Designing an antibody Fv against a glutaredoxin family protein

The target was a glutaredoxin family protein, one of a group of small thiol redox proteins. Its site comprised the N-terminus, the first two strands and neighboring loops and helices. The binder was an antibody Fv, numbered sequentially along each of its chains, VH and VL. All structures and binding outcomes here came from computer prediction, and none was measured.

Target sequence: MGKRVIIYSKDTCYYCTKAKKFLEELGVEYTELNVNQHPKAYKEIRSKTGTKGVPQLVIGEETVVGFNPDLIREKLEG

Starting design: VH: QVQLQQPGAELVKPGASVKLSCKASGYTFTIGNMNWVKQRPGQGLEWIGNIGPKIRATNYNEKFKRKATLTVDTSSSTAYMQLSSLTSDDSAVYYCVRPNGSHDGLEYWGQGTLVTVSA VL: DIVMTQAAPSVSVTPGESVSISCRSSKSYLEVVLKLFLYWFLQRPGQSPQLLIYRLSNRASGVPDRFSGSGSGTAFTLRISRVEAEDVGVYYCLQGVSPPATFGAGTKLELK

Predicted complex (target, then binder):
């Protein structure tokens, strides 16, 4: 309910798995959107970030493209 | 089975503080923040804030930022909310609430603690 | 803060019939992803609130399929088909788009 955390993912995505594990190890609640099951949301995030591919994360009002643990932690804590 | 155990009632005097407990059982602390919700008698629901069990990051509704302090004791799987400088406006039921780990909806609710502030 | 307005403080329905409960947000859900942060709760008399709907339209575990959620923009609806006596209580919408999370004021469902 506080700062929203969303991860856009695919099945069999190595860095998506790492990103999810990282959030779980921090005890952070997140919403996973499999991009094959949510094509409109995937089109929307690609338009917002200008980037194709996964993972992409939304943390509050900001986005993080790719698995970047230092940046993810900064946005979670900031 | 997931359970959130809260004391049924607390009777407190104006100006005092109270520390409400919420003991979690039936799951391992993993993903999900512990949330707290206020409900005055016969009235609606207000979100107070939440706290993460691991990084202990807190998010407060600004309305409650100087009223409530959220903490967690992971060794006992217990979340706490301290309410300070109590007034009659603080008389309410206080729920602890958490998601189920597979989605962020607030699925698990304690039975609530009725706080009565009476001179 | 985002304000969630449930314009009807109560609705009355004949058992077996359908009813809709409305919720309107002060922030427009222009981005599709924002709908992920709309929730509905039922509080039956004397009980804790119960999650009915998460992510706009997904039923929580154990919630009958006669409950459905929908909406877009600023307007959101909980539809209850074939209303039963156990559906009596107060229904709340909740937004989780941005802190603080905020509930609507509630809509009491009563039987005629």
């Amino acid at each position: 309910m506080g700062k929203r955390v969303i991860i856009y993912s695919k099945d069999t995505c190595y860095y998506c798995t790492k990103a999810k594990k990282f959030l779980e190890e921090l005890g952070v609640e997140y919403t996973e959107l499999n991009v094959n099951q949510h094509p409109k949301a995937y089109k929307e995030i690609r338009s917002k970030t200008g980037t194709k591919g996964v993972p992409q994360l939304v943390i509050g009002e900001e986005t993080v493209v790719g698995f970047n643990p230092d940046l993810i932690r900064e946005k979670l804590e900031g | 089975q997931v359970q959130l155990q809260q004391p049924g009632a607390e009777l407190v005097k104006p100006g005092a503080s109270v520390k409400l407990s919420c003991k979690a059982s039936g799951y391992t602390f993993t993903i999900g923040n512990m949330n707290w919700v206020k409900q005055r008698p016969g009235q609606g629901l207000e979100w107070i804030g939440n706290i993460g069990p691991k990084i202990r990051a807190t998010n407060y509704n600004e309305k409650f930022k100087r009223k409530a302090t959220l903490t967690v004791d992971t060794s006992s799987s217990t979340a706490y909310m301290q309410l300070s400088s109590l007034t009659s406006d603080d008389s309410a039921v206080y729920y602890c609430v958490r998601p189920n780990g597979s989605h962020d909806g607030l699925e698990y609710w304690g039975q609530g603690t009725l706080v009565t502030v009476s001179a | 803060d985002i304000v969630m307005t449930q314009a009807a403080p109560s609705v009355s329905v004949t058992p077996g019939e359908s009813v809709s409960i409305s919720c309107r947000s002060s922030k427009s859900y222009l981005e599709v992803v924002l709908k992920l942060f709309l929730y509905w709760f039922l509080q039956r008399p004397g009980q804790s609130p119960q999650l009915l709907i998460y992510r706009l339209s997904n039923r929580a575990s154990g919630v009958p399929d006669r409950f459905s959620g929908s909406g877009s923009g600023t307007a959101f609806t909980l539809r209850i088909s074939r209303v039963e006596a156990e559906d009596v209580g107060v229904y709340y919408c909740l937004q989780g788009v941005s802190p603080p999370a905020t509930f609507g004021a509630g809509t009491k469902l009563e039987l005629k």

At the start, VH lay along target E25 to E29, VL reached target R4, I6, L33 and E44, and both chains surrounded target M1. Each variant was built on and compared with the reference, the best design up to that point.

1. VH N50E with VL R55K was expected to be a much weaker binder. VH N50, in CDR-H2, had grazed target M1 and G2, and VL R55, in CDR-L2, had grazed target T31 and E32. The variant could not be placed reliably. A new charge beside the enclosed methionine may have been costly, but neither edit was tested alone.

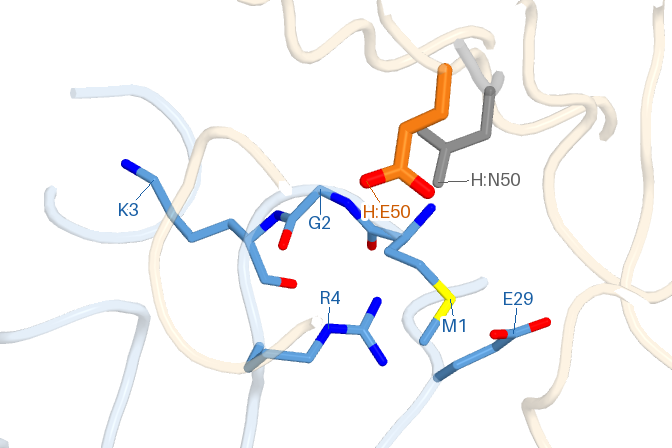
VH N50E near target M1, G2 and E29, with the old side chain gray, the new one orange and target residues blue, as in all close-ups. Dashes in these pictures mark polar contacts in a single prediction; the text goes by what most predictions agree on, which may be fewer bonds.

2. The single edit VL V32I gave what was expected to be a weaker binder. In CDR-L1, valine had packed against target E44 and hydrogen-bonded to it through the backbone. With isoleucine the binding geometry became uncertain, suggesting little room for an extra methylene against this helix.

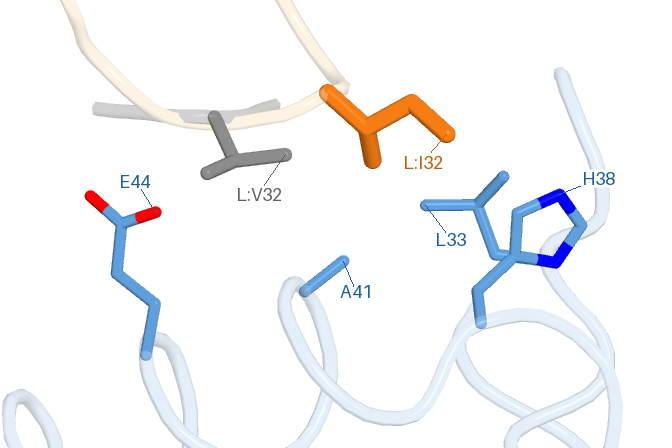
VL V32I near target L33, H38, A41 and E44.

3. Combining VH I55D and VL S98R was expected to make a far weaker binder. VH I55, in CDR-H2, had rested on target L26, while VL S98, in CDR-L3, had only brushed target E61. No dependable arrangement emerged. Aspartate is a poor partner for leucine, which could explain the loss, though the bulky arginine may have contributed.

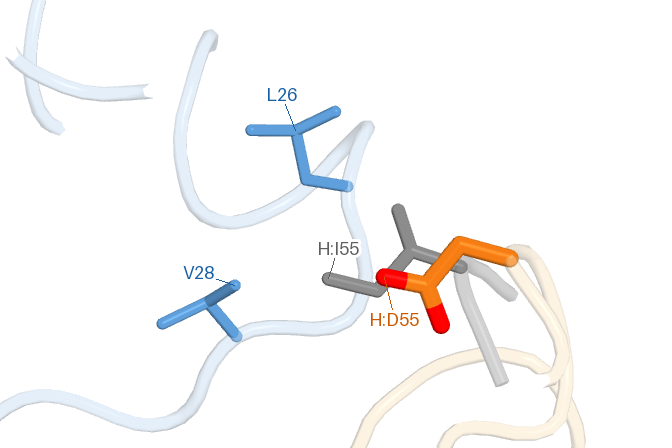
VH I55D beside target L26 and V28.

4. A much weaker binder was also expected from VH N33K with VL E31R. VH N33, in CDR-H1, had packed on target E29 and made a backbone hydrogen bond to it; VL E31 had lain loosely near target E44 and K48. The prediction settled on no clear complex. Evidently, placing positive charges near target glutamates did not guarantee a fit.

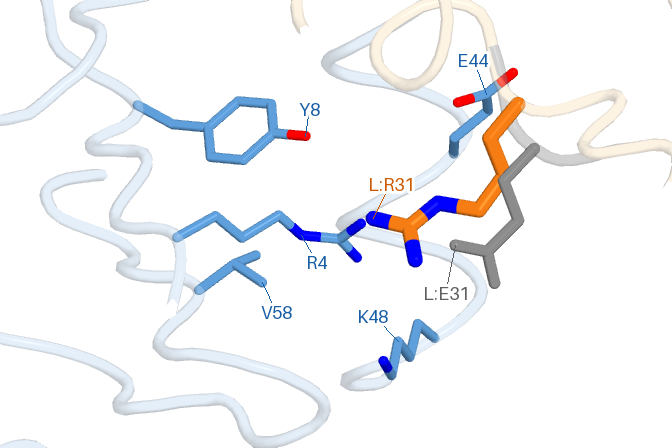
VL E31R near target R4, Y8, E44 and K48.

5. With VH N35F and VH N50H, the Fv was expected to be a far weaker binder. Both asparagines had sat at the edge of target M1, and the variant had no trustworthy placement. The rings may have crowded the space around the methionine. The starting design remained the reference.

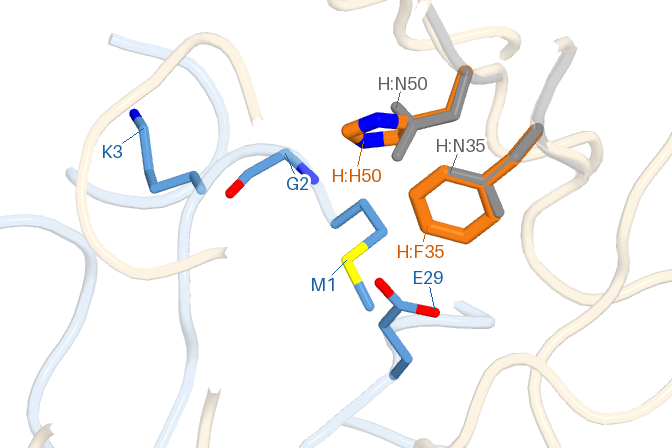
VH N50H and VH N35F near target M1, G2, K3 and E29, with the variant laid onto the earlier design's pose.

6. VH I31R with VL L30G was expected to bind about as well as the reference. Isoleucine had skimmed target G27 and E29, whereas arginine formed a salt bridge with target E24 and packed along target G27 to E29. VL position 30 stayed marginal to target E44. Packing of VH K54 on target E25 and VL V32 on target E44 disappeared, perhaps cancelling the gain. Neither edit was kept.

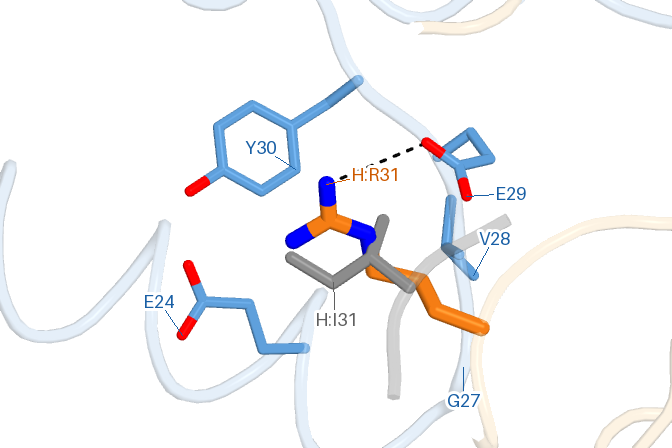
VH I31R beside target E24, G27, V28 and E29.

7. VH G32H left the expected binding essentially unchanged. Glycine had lightly touched target G27 and E29; histidine made no lasting contact, and the Fv shifted. VH D104 gained a salt bridge to target R4 and a hydrogen bond to the target M1 backbone, while VH K54 lost its hold on target E25 and L26. This apparent trade was not carried forward.

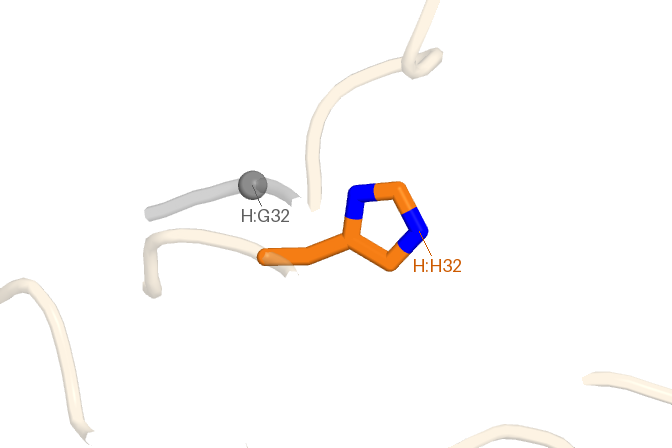
VH G32H, with the old binder laid onto the new pose and no target residue close enough to be drawn.

8. The pair VH N59P and VL L36E was expected to yield a much weaker binder. VH N59 had packed on target G2, and VL L36 on target L33; the variant's position was unresolved. Proline could have distorted the end of CDR-H2, and glutamate put a charge where two leucines had met. Either might have been responsible.

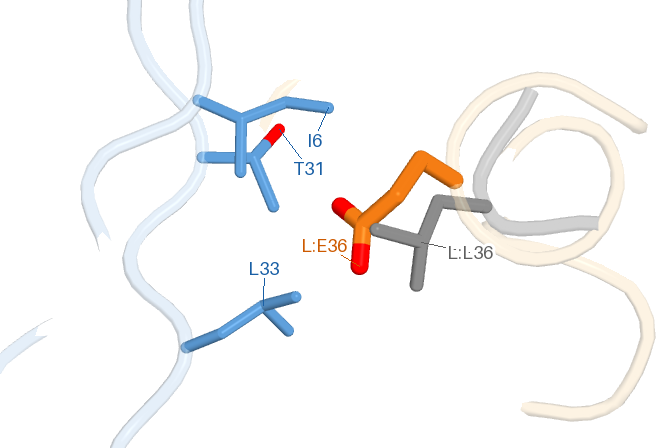
VL L36E near target I6, T31 and L33, with the variant laid onto the earlier design's pose.

9. VH G52I was expected to be a much stronger binder and became the reference. Glycine at this CDR-H2 position had made no consistent contact, but isoleucine packed on target V28, probably filling a gap beside a hydrophobic side chain. VH A57 also reached target E77, VH N59 moved from target G2 to K3, and VL P99 loosened from target G2.

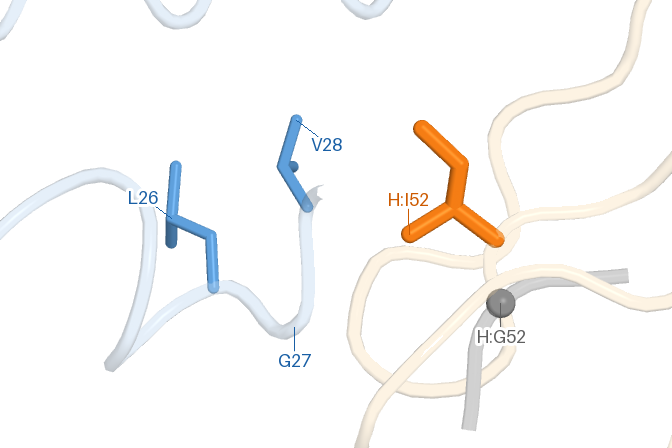
VH G52I beside target L26, G27 and V28.

10. Against this new reference, VH N59I with VL P99A was expected to be a far weaker binder. Isoleucine kept the asparagine's packing on target K3 and added target G2, while alanine gave up the proline's faint contacts with target G2 and E61. These small differences did not explain so large a loss.

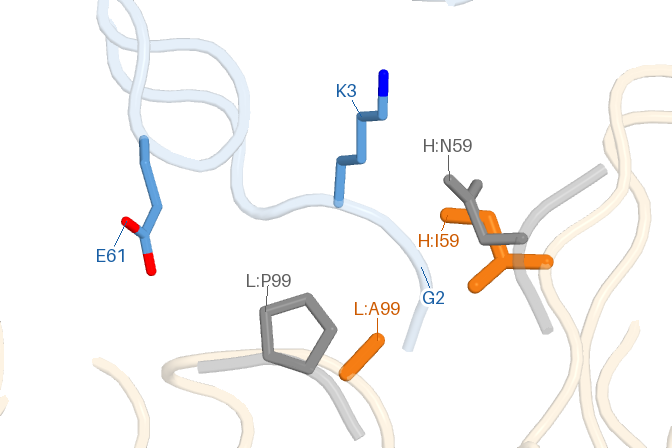
VH N59I and VL P99A near target G2, K3 and E61.

11. A weaker binder was expected when VH T30D was paired with VL L36I. VH position 30 stayed peripheral to target G27, VL position 36 still packed on target L33, and VH N59 even gained a hydrogen bond to target K3. The contacts offered no clear cause, although isoleucine's different branching might have fitted less well.

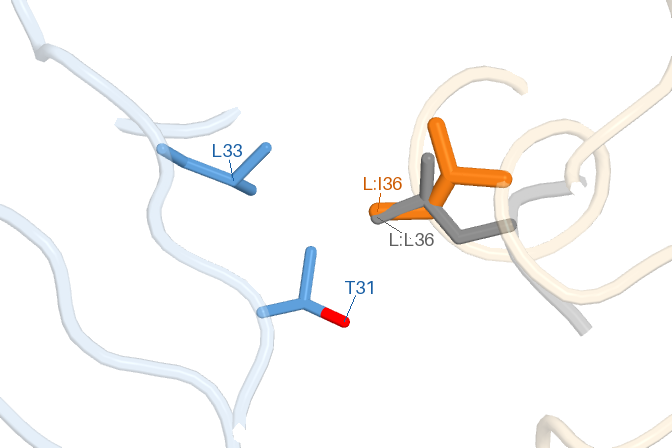
VL L36I beside target T31 and L33.

12. VH I31L together with VL F37W was expected to be a weaker binder. Like the isoleucine, leucine only skirted the target near G27. In CDR-L1, phenylalanine had covered target R4 and I6, whereas tryptophan covered target R4 and T31. Backbone-directed hydrogen bonds from VH G32 to target G27 and VH K54 to target E25 also vanished. Losing these and the hydrophobic contact plausibly accounted for the decline.

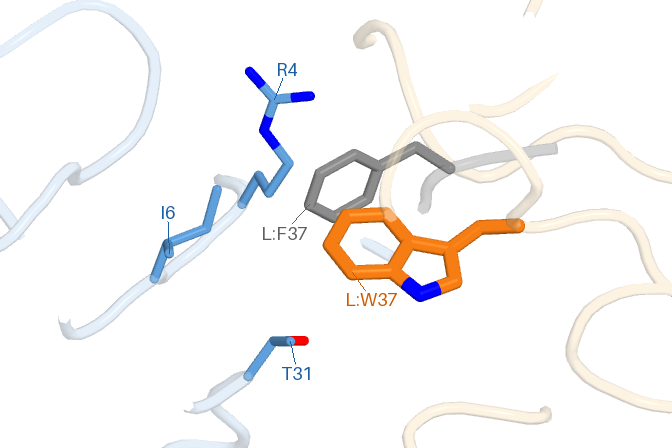
VL F37W against target R4, I6 and T31.

13. The variant carrying VH G32K and VH D104L was expected to be a weaker binder. Lysine packed on target E29 in place of glycine's backbone hydrogen bond with target G27. In CDR-H3, leucine packed on target E29 and Y30, where aspartate had merely grazed target M1. VH A57 lost target E77. The new packing apparently did not repay these losses.

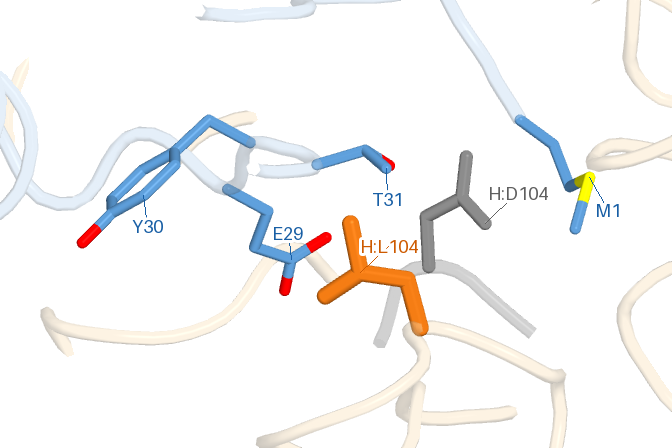
VH D104L near target M1, E29, Y30 and T31.

14. VH I55P with VL G96V was expected to produce a much weaker binder, and no reliable complex was obtained. VH I55 had lain on target L26, and VL G96, in CDR-L3, close to target M1, G2 and R4. Proline may have disturbed the leucine contact, or valine may have crowded the target's N-terminus.

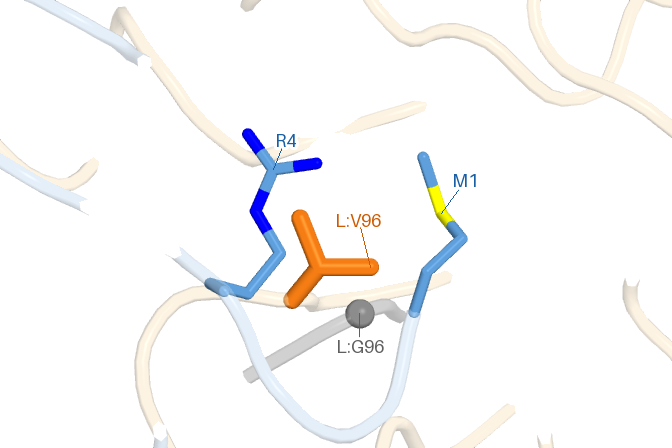
VL G96V near target M1 and R4.

15. VH N33S with VH A57V was expected to be a stronger binder, and both edits were carried forward. Serine kept the backbone hydrogen bond to target E29 and added one through its hydroxyl. Valine, like alanine, packed on target E77, but offered more nonpolar surface. VH N59 traded packing on target K3 for a hydrogen bond and regained target G2, while VH K54 lost packing on target E25. Either edit could have supplied the benefit.

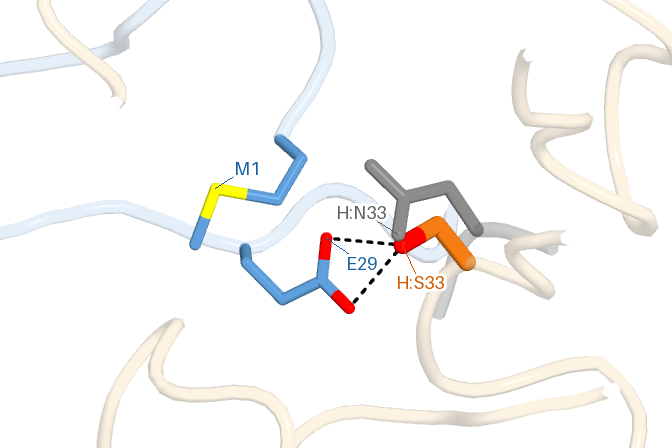
VH N33S beside target M1 and E29.

16. On its own, VH I55V was expected to give a weaker binder. Valine still packed on target L26, but being one carbon shorter, it probably covered the leucine less fully. Together with the aspartate and proline variants, this suggested a need for a full-sized aliphatic side chain.

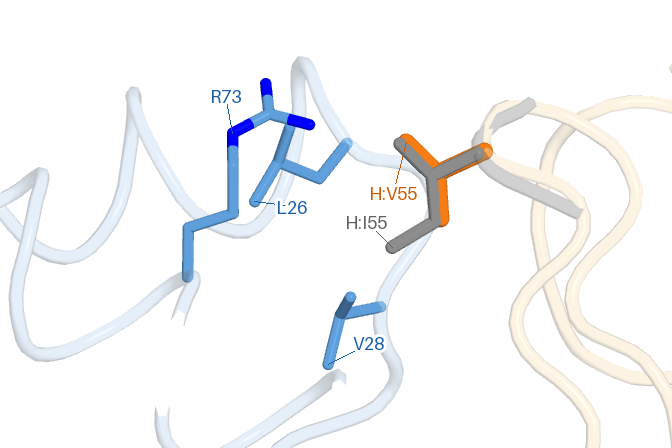
VH I55V near target L26, V28 and R73.

17. VL V33I with VL P99S was expected to be a stronger binder and became the reference. Valine had packed on target I6 and L33, and isoleucine kept only target I6; serine touched target G2 more lightly than proline had. Elsewhere, VH I55 gained target R73 and VL L30 gained target A41 and E44, while VH N59 lost target G2 and K3 and VL E31 lost a salt bridge to target K48. The gain may have come from this resettling, and neither edit could be credited alone.

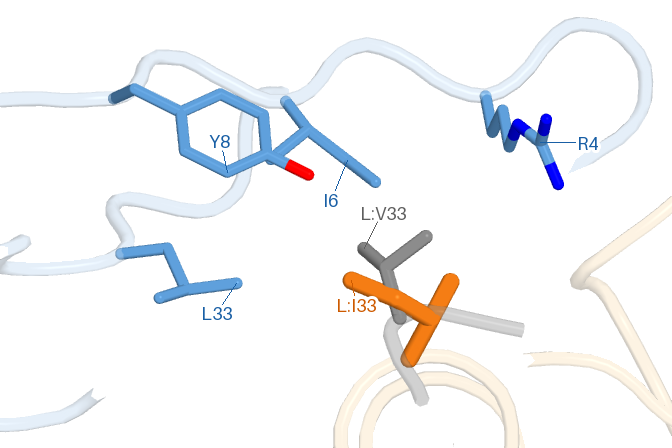
VL V33I near target R4, I6, Y8 and L33.

The best design overall carried VH N33S, G52I and A57V with VL V33I and P99S. It was expected to be a much stronger binder than the starting design, and its interface was predicted with confidence.

Final design: VH: QVQLQQPGAELVKPGASVKLSCKASGYTFTIGSMNWVKQRPGQGLEWIGNIIPKIRVTNYNEKFKRKATLTVDTSSSTAYMQLSSLTSDDSAVYYCVRPNGSHDGLEYWGQGTLVTVSA VL: DIVMTQAAPSVSVTPGESVSISCRSSKSYLEVILKLFLYWFLQRPGQSPQLLIYRLSNRASGVPDRFSGSGSGTAFTLRISRVEAEDVGVYYCLQGVSSPATFGAGTKLELK

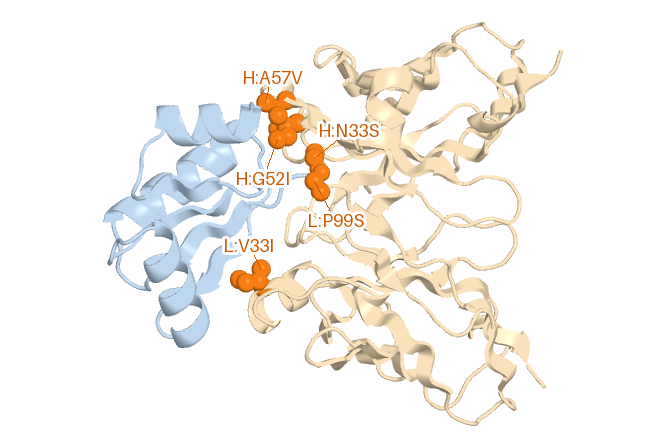
The whole final complex, with the target pale blue, the binder pale orange and side chains that differ from the start as orange spheres.

For this target, the predictions favored aliphatic side chains on its hydrophobic patches, most clearly VH I52 on target V28 and VH I55 on target L26. The best design also placed VL I33 and F37 on target I6, VL L36 on target L33 and VH V57 on target E77, and enclosed target M1 with VH W47 and L106 and VL Y39, L94 and A101. Its hydrogen bonds joined small residues, VH G32 and S33, to target G27 and E29, VH K54 to the target E25 backbone, and the VL V97 backbone to target R4.

The predictions argued against shortening VH I55 or lengthening VL V32. Less certainly, since these edits came in pairs, they disfavored added charge or bulk around target M1, acidic residues facing target L26 or L33, and prolines at VH 55 or 59. Extra contacts did not always help; the clearest predicted gain came from filling a gap beside a hydrophobic target residue.